Changing a nanobody against glutamine synthetase

The target is type-1 glutamine synthetase 1 (glnA1) from Dictyostelium discoideum.

Target sequence: PRNSLQRAIDRLKNKFGISLKGSFEEEFYLIKKGDNNNSSVASLLNSIEKLDHGTFANYHSLDCYGDILEKITNALEEQGLPIEQLLSESGSGQFEITIDYTDIMEACDRHIIVRQTINSIASYNGYIATFIPKPFDGLVGSGCHAHLSLWDTNDSNLTPDANGECGLSLVNQFFIGGLLKHSKSLTALFNTTPNSYKRLKPFYWSGCNVSWGLDNKESFIRIPSSPFSATDGCSNFEIKTIDHTSNPYLAMAGIIHAGFDGIENSIAPPPPTSLFDQSVLNNQLIPSNFEDAIQSLKENHYLCENIGNDISNAFIHVKLAENKILKELSDDDQILKLLELF

Starting nanobody, numbered sequentially rather than by an antibody scheme: QLQLVESGGGLVQAGGSLRLSCTASGFTYMMGWFRQGPGKEREFVASISWSGKSTYYADSVKGRFTISRDNAKNTLYLQMNSLKSEDTAVYYCAASIVYTGSHLWSEGKYDYWGKGTRVTVSS

Predicted complex (target, then binder):
Amino acid sequence: PRNSLQRAIDRLKNKFGISLKGSFEEEFYLIKKGDNNNSSVASLLNSIEKLDHGTFANYHSLDCYGDILEKITNALEEQGLPIEQLLSESGSGQFEITIDYTDIMEACDRHIIVRQTINSIASYNGYIATFIPKPFDGLVGSGCHAHLSLWDTNDSNLTPDANGECGLSLVNQFFIGGLLKHSKSLTALFNTTPNSYKRLKPFYWSGCNVSWGLDNKESFIRIPSSPFSATDGCSNFEIKTIDHTSNPYLAMAGIIHAGFDGIENSIAPPPPTSLFDQSVLNNQLIPSNFEDAIQSLKENHYLCENIGNDISNAFIHVKLAENKILKELSDDDQILKLLELF
Amino acid sequence: QLQLVESGGGLVQAGGSLRLSCTASGFTYMMGWFRQGPGKEREFVASISWSGKSTYYADSVKGRFTISRDNAKNTLYLQMNSLKSEDTAVYYCAASIVYTGSHLWSEGKYDYWGKGTRVTVSS
């Protein structure tokens, strides 16, 4: 899979002189290990509730997590992983760490190290860190959002254009057009478990609408604005649906080949949408289950061939077998099984 | 709601020293100092991470100012030495309850601001 990503990177660079930079938003829950057994989802949820005394605005709840979060951030910085942002979700025991953006291969390598570090530090300090997409029905899901930008051979950011739609250059709009064209197939690479699809619901800000737009949290592609967007354009775009069940190298290879298709064929994205304009565009959704997503990937000969037919076939067969096994388990047993993996 | 209260400003002779303090009413991950001189835009002065291990300074103050923090007291400090007339400004404490990483010099990374303390350096 890492070699497949390298071929995708080389293909984009050789044809268009474009390279991709990015970072991942690593969302996870911290669960305190108790003297209780942690053998049920209810006991896990109770452990979160005891540590978290309130809503997002309750700064005393953040004091409960401050020590473990400091240890995590110190460990990442000591490994040379410059943390751009760490924040907490309101009232939930959920946190997000974002590493500074870098060349996309290194960003994928860093993603692996960030997860390993968070897991190791949490375990050593009496916590379980979990990256399961939807571990608790009543709580917010965990994504692995990718922030991406296109760069030229002179290391200049090609993504922004203050005069472009949503503050984006035309080449970046074509890249997004390709991403939206392939979005249903890409979902199979991004969201590889039955649990993933419990997170991917309309109005959950998971990005399951096949659309794009400025600050639109319901869109597959969100364009983050900044105070400087009106003068400088928007510096990056965000893919919202990716979760931690994905192989980052395969997911990113798919993204690059999809974006390549958009640029090569000048595929304009549809008009952008806003959060409040959802009814006007009759939004298509990404697949609502893995079987439909994987079928879309199977039929997408362009992506499968460019990723590598052997790699794509192996991925499809392994993930279908894994999904069959997971689906035989109760919802709670799926969570407990997934806790060993994510 | 998190509140930041600066203190320690005042009048000082050029070449002198002054120590600013900022007390936070609660937990903060990142803290920094900004300043606004007469007729000028607000500019970055210094910032410090939660652990205190990472510090960053504007070129204009590097070597003369030292930022530090005492997490047990929720207090941020700025030791200002070798003061110059151009250091005359209102100094603002800024904080974020999230770790903002390597872009600590940007105002947009800080969600909470004090009302400021005035420093006047006479020649």

Every structure and effect described here comes from a computed prediction, not from an experiment.

The first variant makes two changes to the nanobody, W50R/S102R. The starting design has no reliable placement on the target, so neither old residue has a known partner. The predicted result is no change, with both designs faring equally poorly. Trading an aromatic ring and a small polar side chain for two positive charges leaves the placement unresolved, and the starting design remains the incumbent, the best design so far.

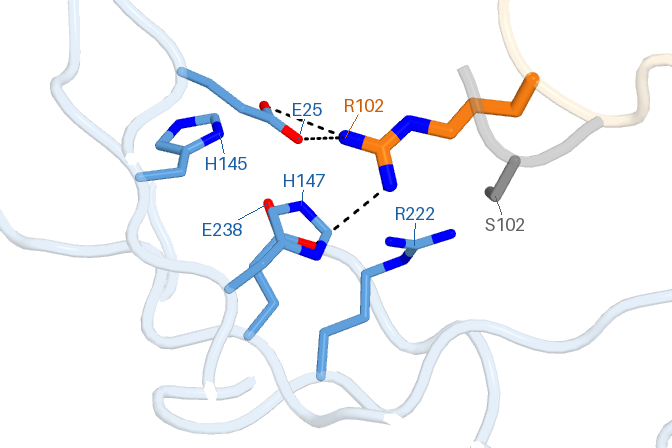
S102R near target E25, H145, H147, R222 and E238, with the old binder laid onto the new pose, the old side chain gray, the new one orange and target residues blue. Only one of the repeated predictions is pictured each time, with dashes for its possible hydrogen bonds; the text follows the consensus of the predictions, so the two can differ.

The next variant is T100Y alone, which replaces a small threonine of unknown contacts with a large aromatic side chain. Neither a gain nor a loss is predicted. Tyrosine offers more surface for packing, but by itself it is evidently not enough to settle the nanobody on a site.

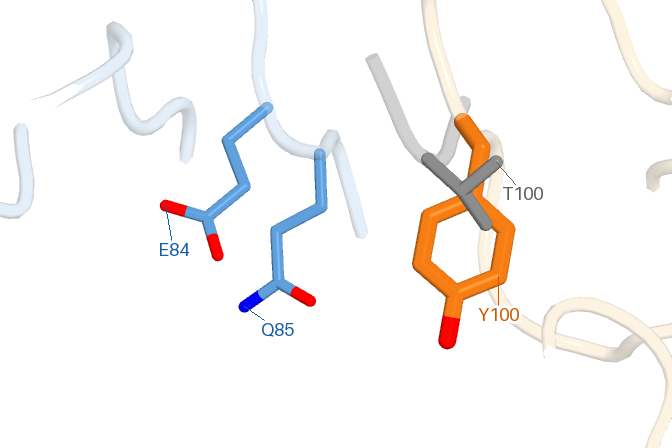
T100Y beside target E84 and Q85.

M30T/Y99W shortens one binder side chain and enlarges another, again at positions with no assignable partners. The prediction is as poor as the incumbent's. With no dependable arrangement of the two proteins, there are no contacts from which to judge either change.

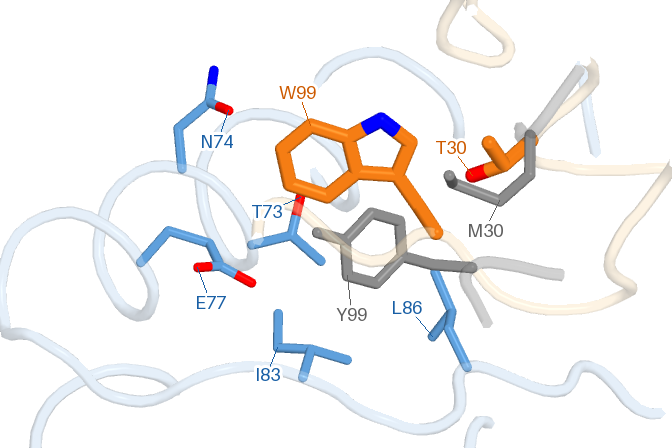
Y99W and M30T with target T73, N74, E77, I83 and L86.

In T100N/G101L/K109Y, three binder residues with no established contacts give way to an amide, a branched hydrocarbon and an aromatic ring. The predicted standing does not move. The nanobody still lacks a definite site, and the starting design is kept.

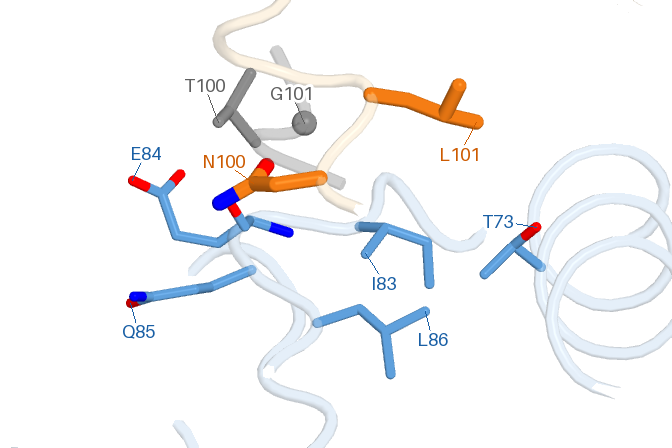
T100N and G101L with target T73, I83, E84, Q85 and L86.

W50R/T100Y combines two changes already seen, at positions whose original partners are unknown. The result is a predicted gain, and this variant becomes the incumbent. Binder R50 lies against target E70 and forms a salt bridge with it, while binder Y100 rests on Q85 in a target strand. Arginine suits a glutamate because its long stem can pack while its tip pairs with the negative charge. Since T100Y alone achieves nothing, W50R makes the difference on that background. Yet W50R/S102R brings no gain either, which suggests that the arginine and the tyrosine work together.

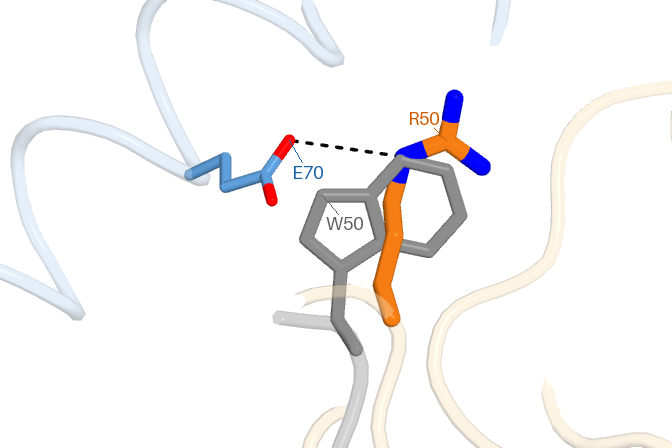
W50R beside target E70.

On this incumbent comes M30T/K53G/K109D. Binder K53 only grazes target E78, and binder M30 and K109 have no consistent partner. A slight loss is predicted, and the changes are dropped. The placement becomes uncertain again. Removing two lysines and adding an aspartate might reduce attraction to an acidic stretch of the target, but one marginal contact is thin evidence for that.

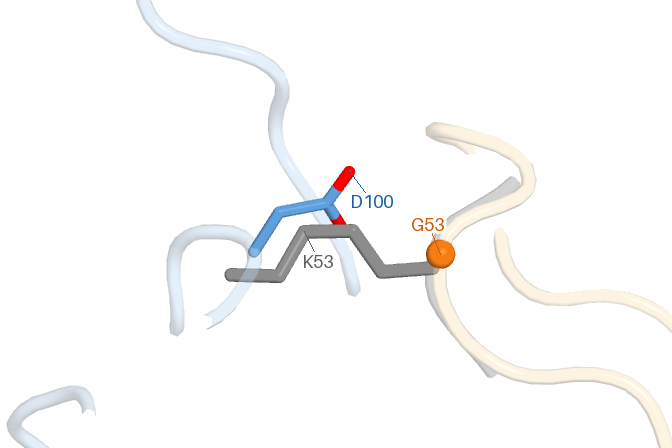
K53G near target D100, with the old binder laid onto the new pose.

M30T/K53G/K109A alters the same binder residues, of which only K53 reaches the target, and puts alanine at 109. This gives a plain predicted loss against the incumbent, again without a trustworthy placement. Alanine removes less net positive charge than aspartate does and yet fares no better, so overall charge alone is an unlikely explanation for the two results.

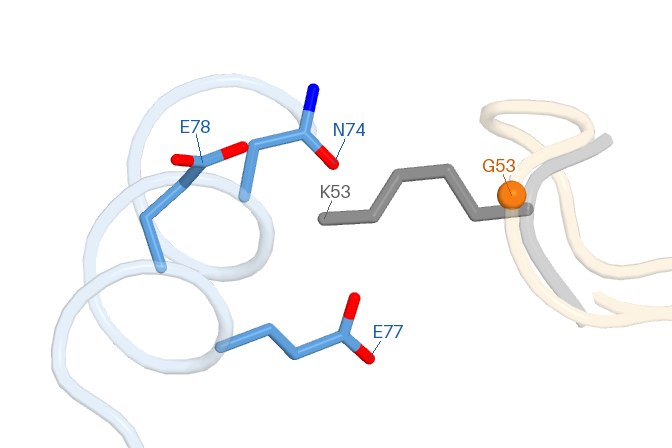
K53G with target N74, E77 and E78.

R50L/I97F/Y100L changes three binder residues that touch the target. R50 pairs with target E70, I97 sits against target Y59 and L62, and Y100 meets target Q85. The prediction shows a loss, so the incumbent stays. No new contacts can be assigned, because the nanobody no longer has a clear position. Leucine cannot form the salt bridge, phenylalanine may crowd the space that isoleucine fills, and the second leucine lacks tyrosine's flat face. Any of these could be responsible, and the variant does not separate them.

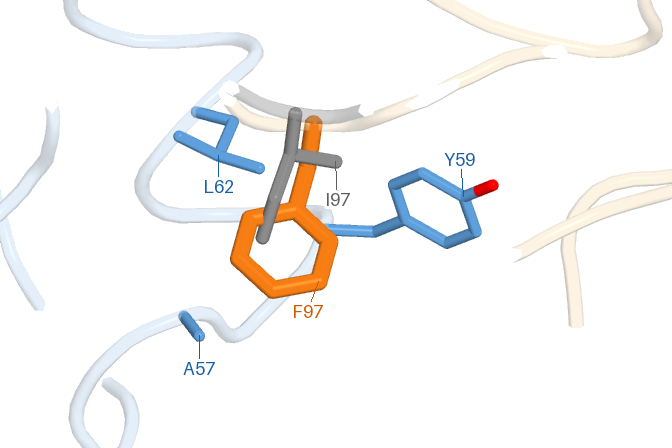
I97F with target A57, Y59 and L62.

Next is M30T/K53G/S102R/K109D. Among the four old binder residues, the only contact is the faint one between K53 and target E78. A predicted gain follows, and all four changes join R50 and Y100 in the incumbent. None of the four new residues touches the target consistently, and binder Y29 gives up its contact with target L86, so the contacts do not explain the gain. The only difference from M30T/K53G/K109D is S102R, which on this background turns a slight loss into a gain. A longer-range electrostatic effect or a change in loop shape is possible. Context seems to matter, since S102R paired with W50R does nothing for the starting design.

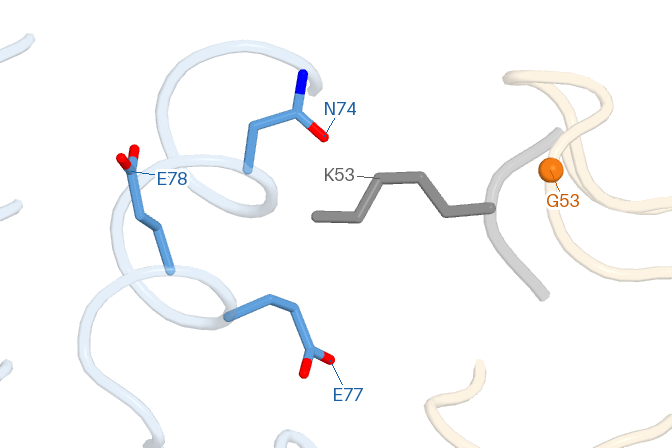
K53G shown alongside target N74, E77 and E78.

H103Y/S106D alters two residues in the nanobody's long third binding loop, neither of which keeps contact with the target. The predicted outcome is about level with the incumbent, and the changes are not kept. The nanobody adopts a different pose, but the new tyrosine and aspartate find no lasting partners in it.

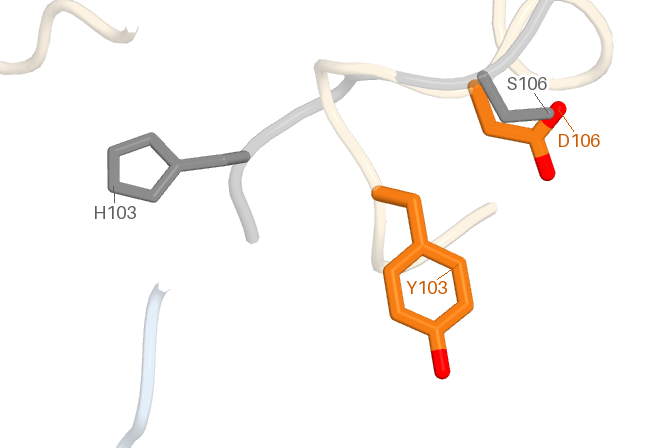
H103Y and S106D, with the old binder laid onto the new pose and no target residue near enough to draw.

The next variant is Y29W/T30I/S54Y/W105Y. Binder Y29 leans on target L62, while the other three old residues have no regular contact. The predicted gain is large, and all four changes are carried forward. Binder W29 now spans target L62, L69 and E70, binder Y54 just reaches target E77, and the unchanged binder I97 picks up target N58. Binder I30 and Y105 make no persistent contact. The tryptophan is the likeliest contributor, since its broad double ring can cover two leucines and the stem of a glutamate on the target's helical surface. That remains an inference, because the four changes arrive together.

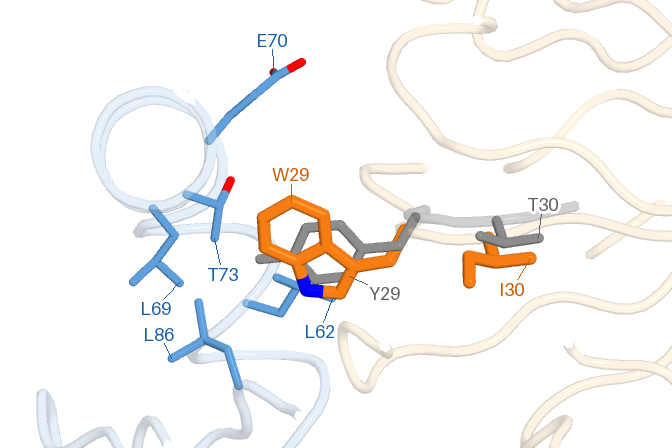
Y29W and T30I with target L62, L69, E70, T73 and L86.

S49T adds a methyl group to a binder residue that neighbors R50 and has no stable target contact of its own. It produces a predicted loss, so serine stays. The threonine finds no partner either, but contacts shift elsewhere: binder W29 gains target T73 and loses target L62, and binder I97 loses target N58. The branched side chain may disturb packing within the nanobody enough to alter how its loops meet the target.

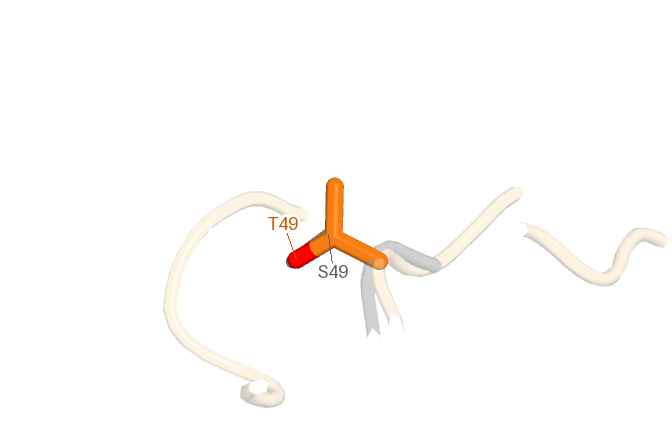
S49T, with no target residue near enough to draw.

Y54S restores the original serine in place of the tyrosine that brushes target E77. The predicted loss is slight, and the incumbent keeps Y54. Serine does not hold the contact, and other parts of the interface rearrange. Target Y59 gains hydrogen bonds from the backbone of binder L2 and from binder S25, while losing the one from the backbone of binder F27, a residue that now lies against target D63. Binder W29 loses target L62, and binder I97 loses target N58. The tyrosine may help a little with positioning, but the small cost of removing it suggests that its three companion changes supply most of the earlier large gain.

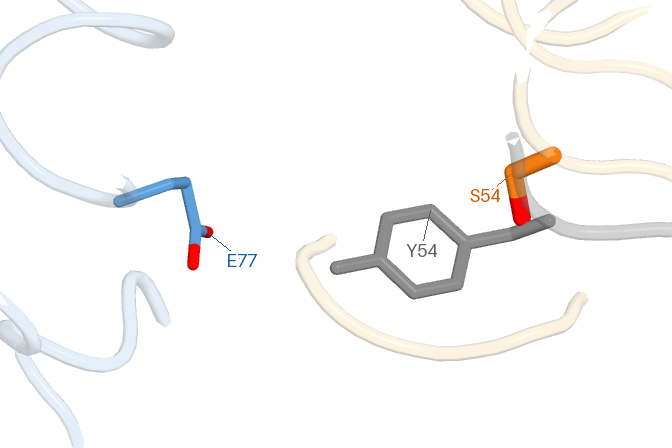
Y54S beside target E77.

T28I/Y54S pairs the same reversion, next to target E77, with a change at binder T28, which has no steady partner. The prediction is essentially unchanged, and the incumbent stands. Neither new residue holds a target contact. Binder I97 again loses target N58, but binder W29 adds target T73 while keeping target L62. Both S49T and Y54S alone break that tryptophan–leucine contact, which suggests that it matters more than the one with target N58. Binder Y54 appears dispensable when I28 is present.

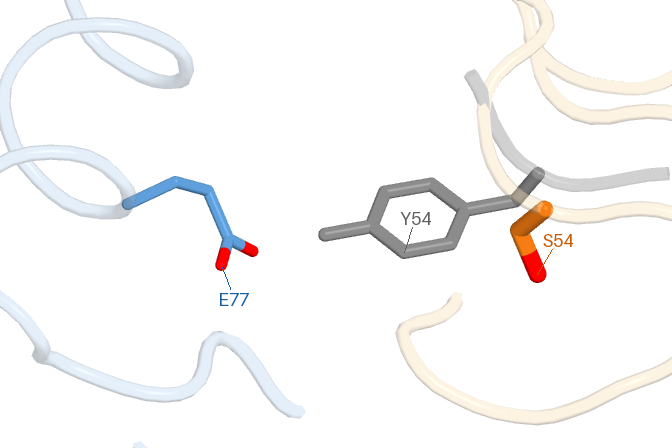
Y54S in the T28I/Y54S variant, beside target E77.

The best design overall is the incumbent established by Y29W/T30I/S54Y/W105Y. Relative to the start it carries Y29W/M30I/W50R/K53G/S54Y/T100Y/S102R/W105Y/K109D and shows a large predicted gain, although confidence in its modelled interface is only moderate.

Final sequence: QLQLVESGGGLVQAGGSLRLSCTASGFTWIMGWFRQGPGKEREFVASISRSGGYTYYADSVKGRFTISRDNAKNTLYLQMNSLKSEDTAVYYCAASIVYYGRHLYSEGDYDYWGKGTRVTVSS

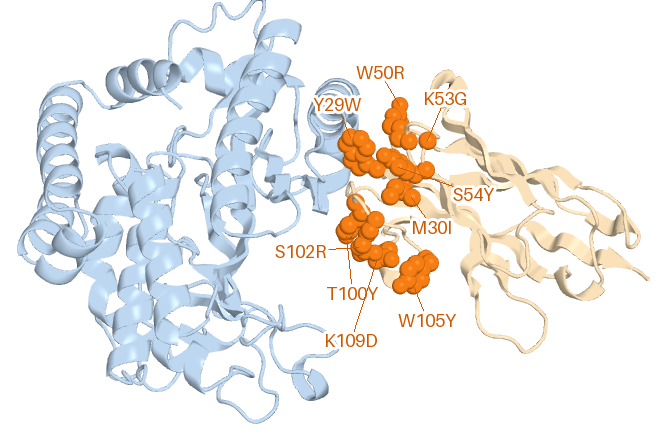
The whole final complex, with the target pale blue, the binder pale orange and the side chains that differ from the start as orange spheres.

The predictions favor a binder that covers both the target's helical surface from N58 to E77 and the neighboring stretch from I83 to L87, which is mostly strand. On the helical side, they favor a broad aromatic at binder position 29, over target L62, L69 and E70, and an arginine at 50 to pair with target E70. The aliphatic binder I97 fits against target N58, Y59 and L62, and binder L2 and Y112 also meet target Y59. Binder F27 covers target L62 and G66, with backbone hydrogen bonds to target Y59 and D63.

Along the strand, the favored design places a tyrosine at binder position 100 against target Q85, and binder V98 against target L87. Binder Y99 links the two surfaces, touching target T73, I83 and L86, hydrogen bonding to target E77 and pairing its backbone with that of target L86. Binder G101 adds backbone pairing with target I83 and E84. Support for these unchanged residues comes from the modelled structure, since none is varied on its own.

The predictions argue against replacing binder R50, I97 and Y100 together with purely hydrophobic alternatives, against threonine at 49, and against the changes at 30, 53 and 109 without arginine at 102. They also suggest avoiding changes, even away from the interface, that draw binder W29 off target L62.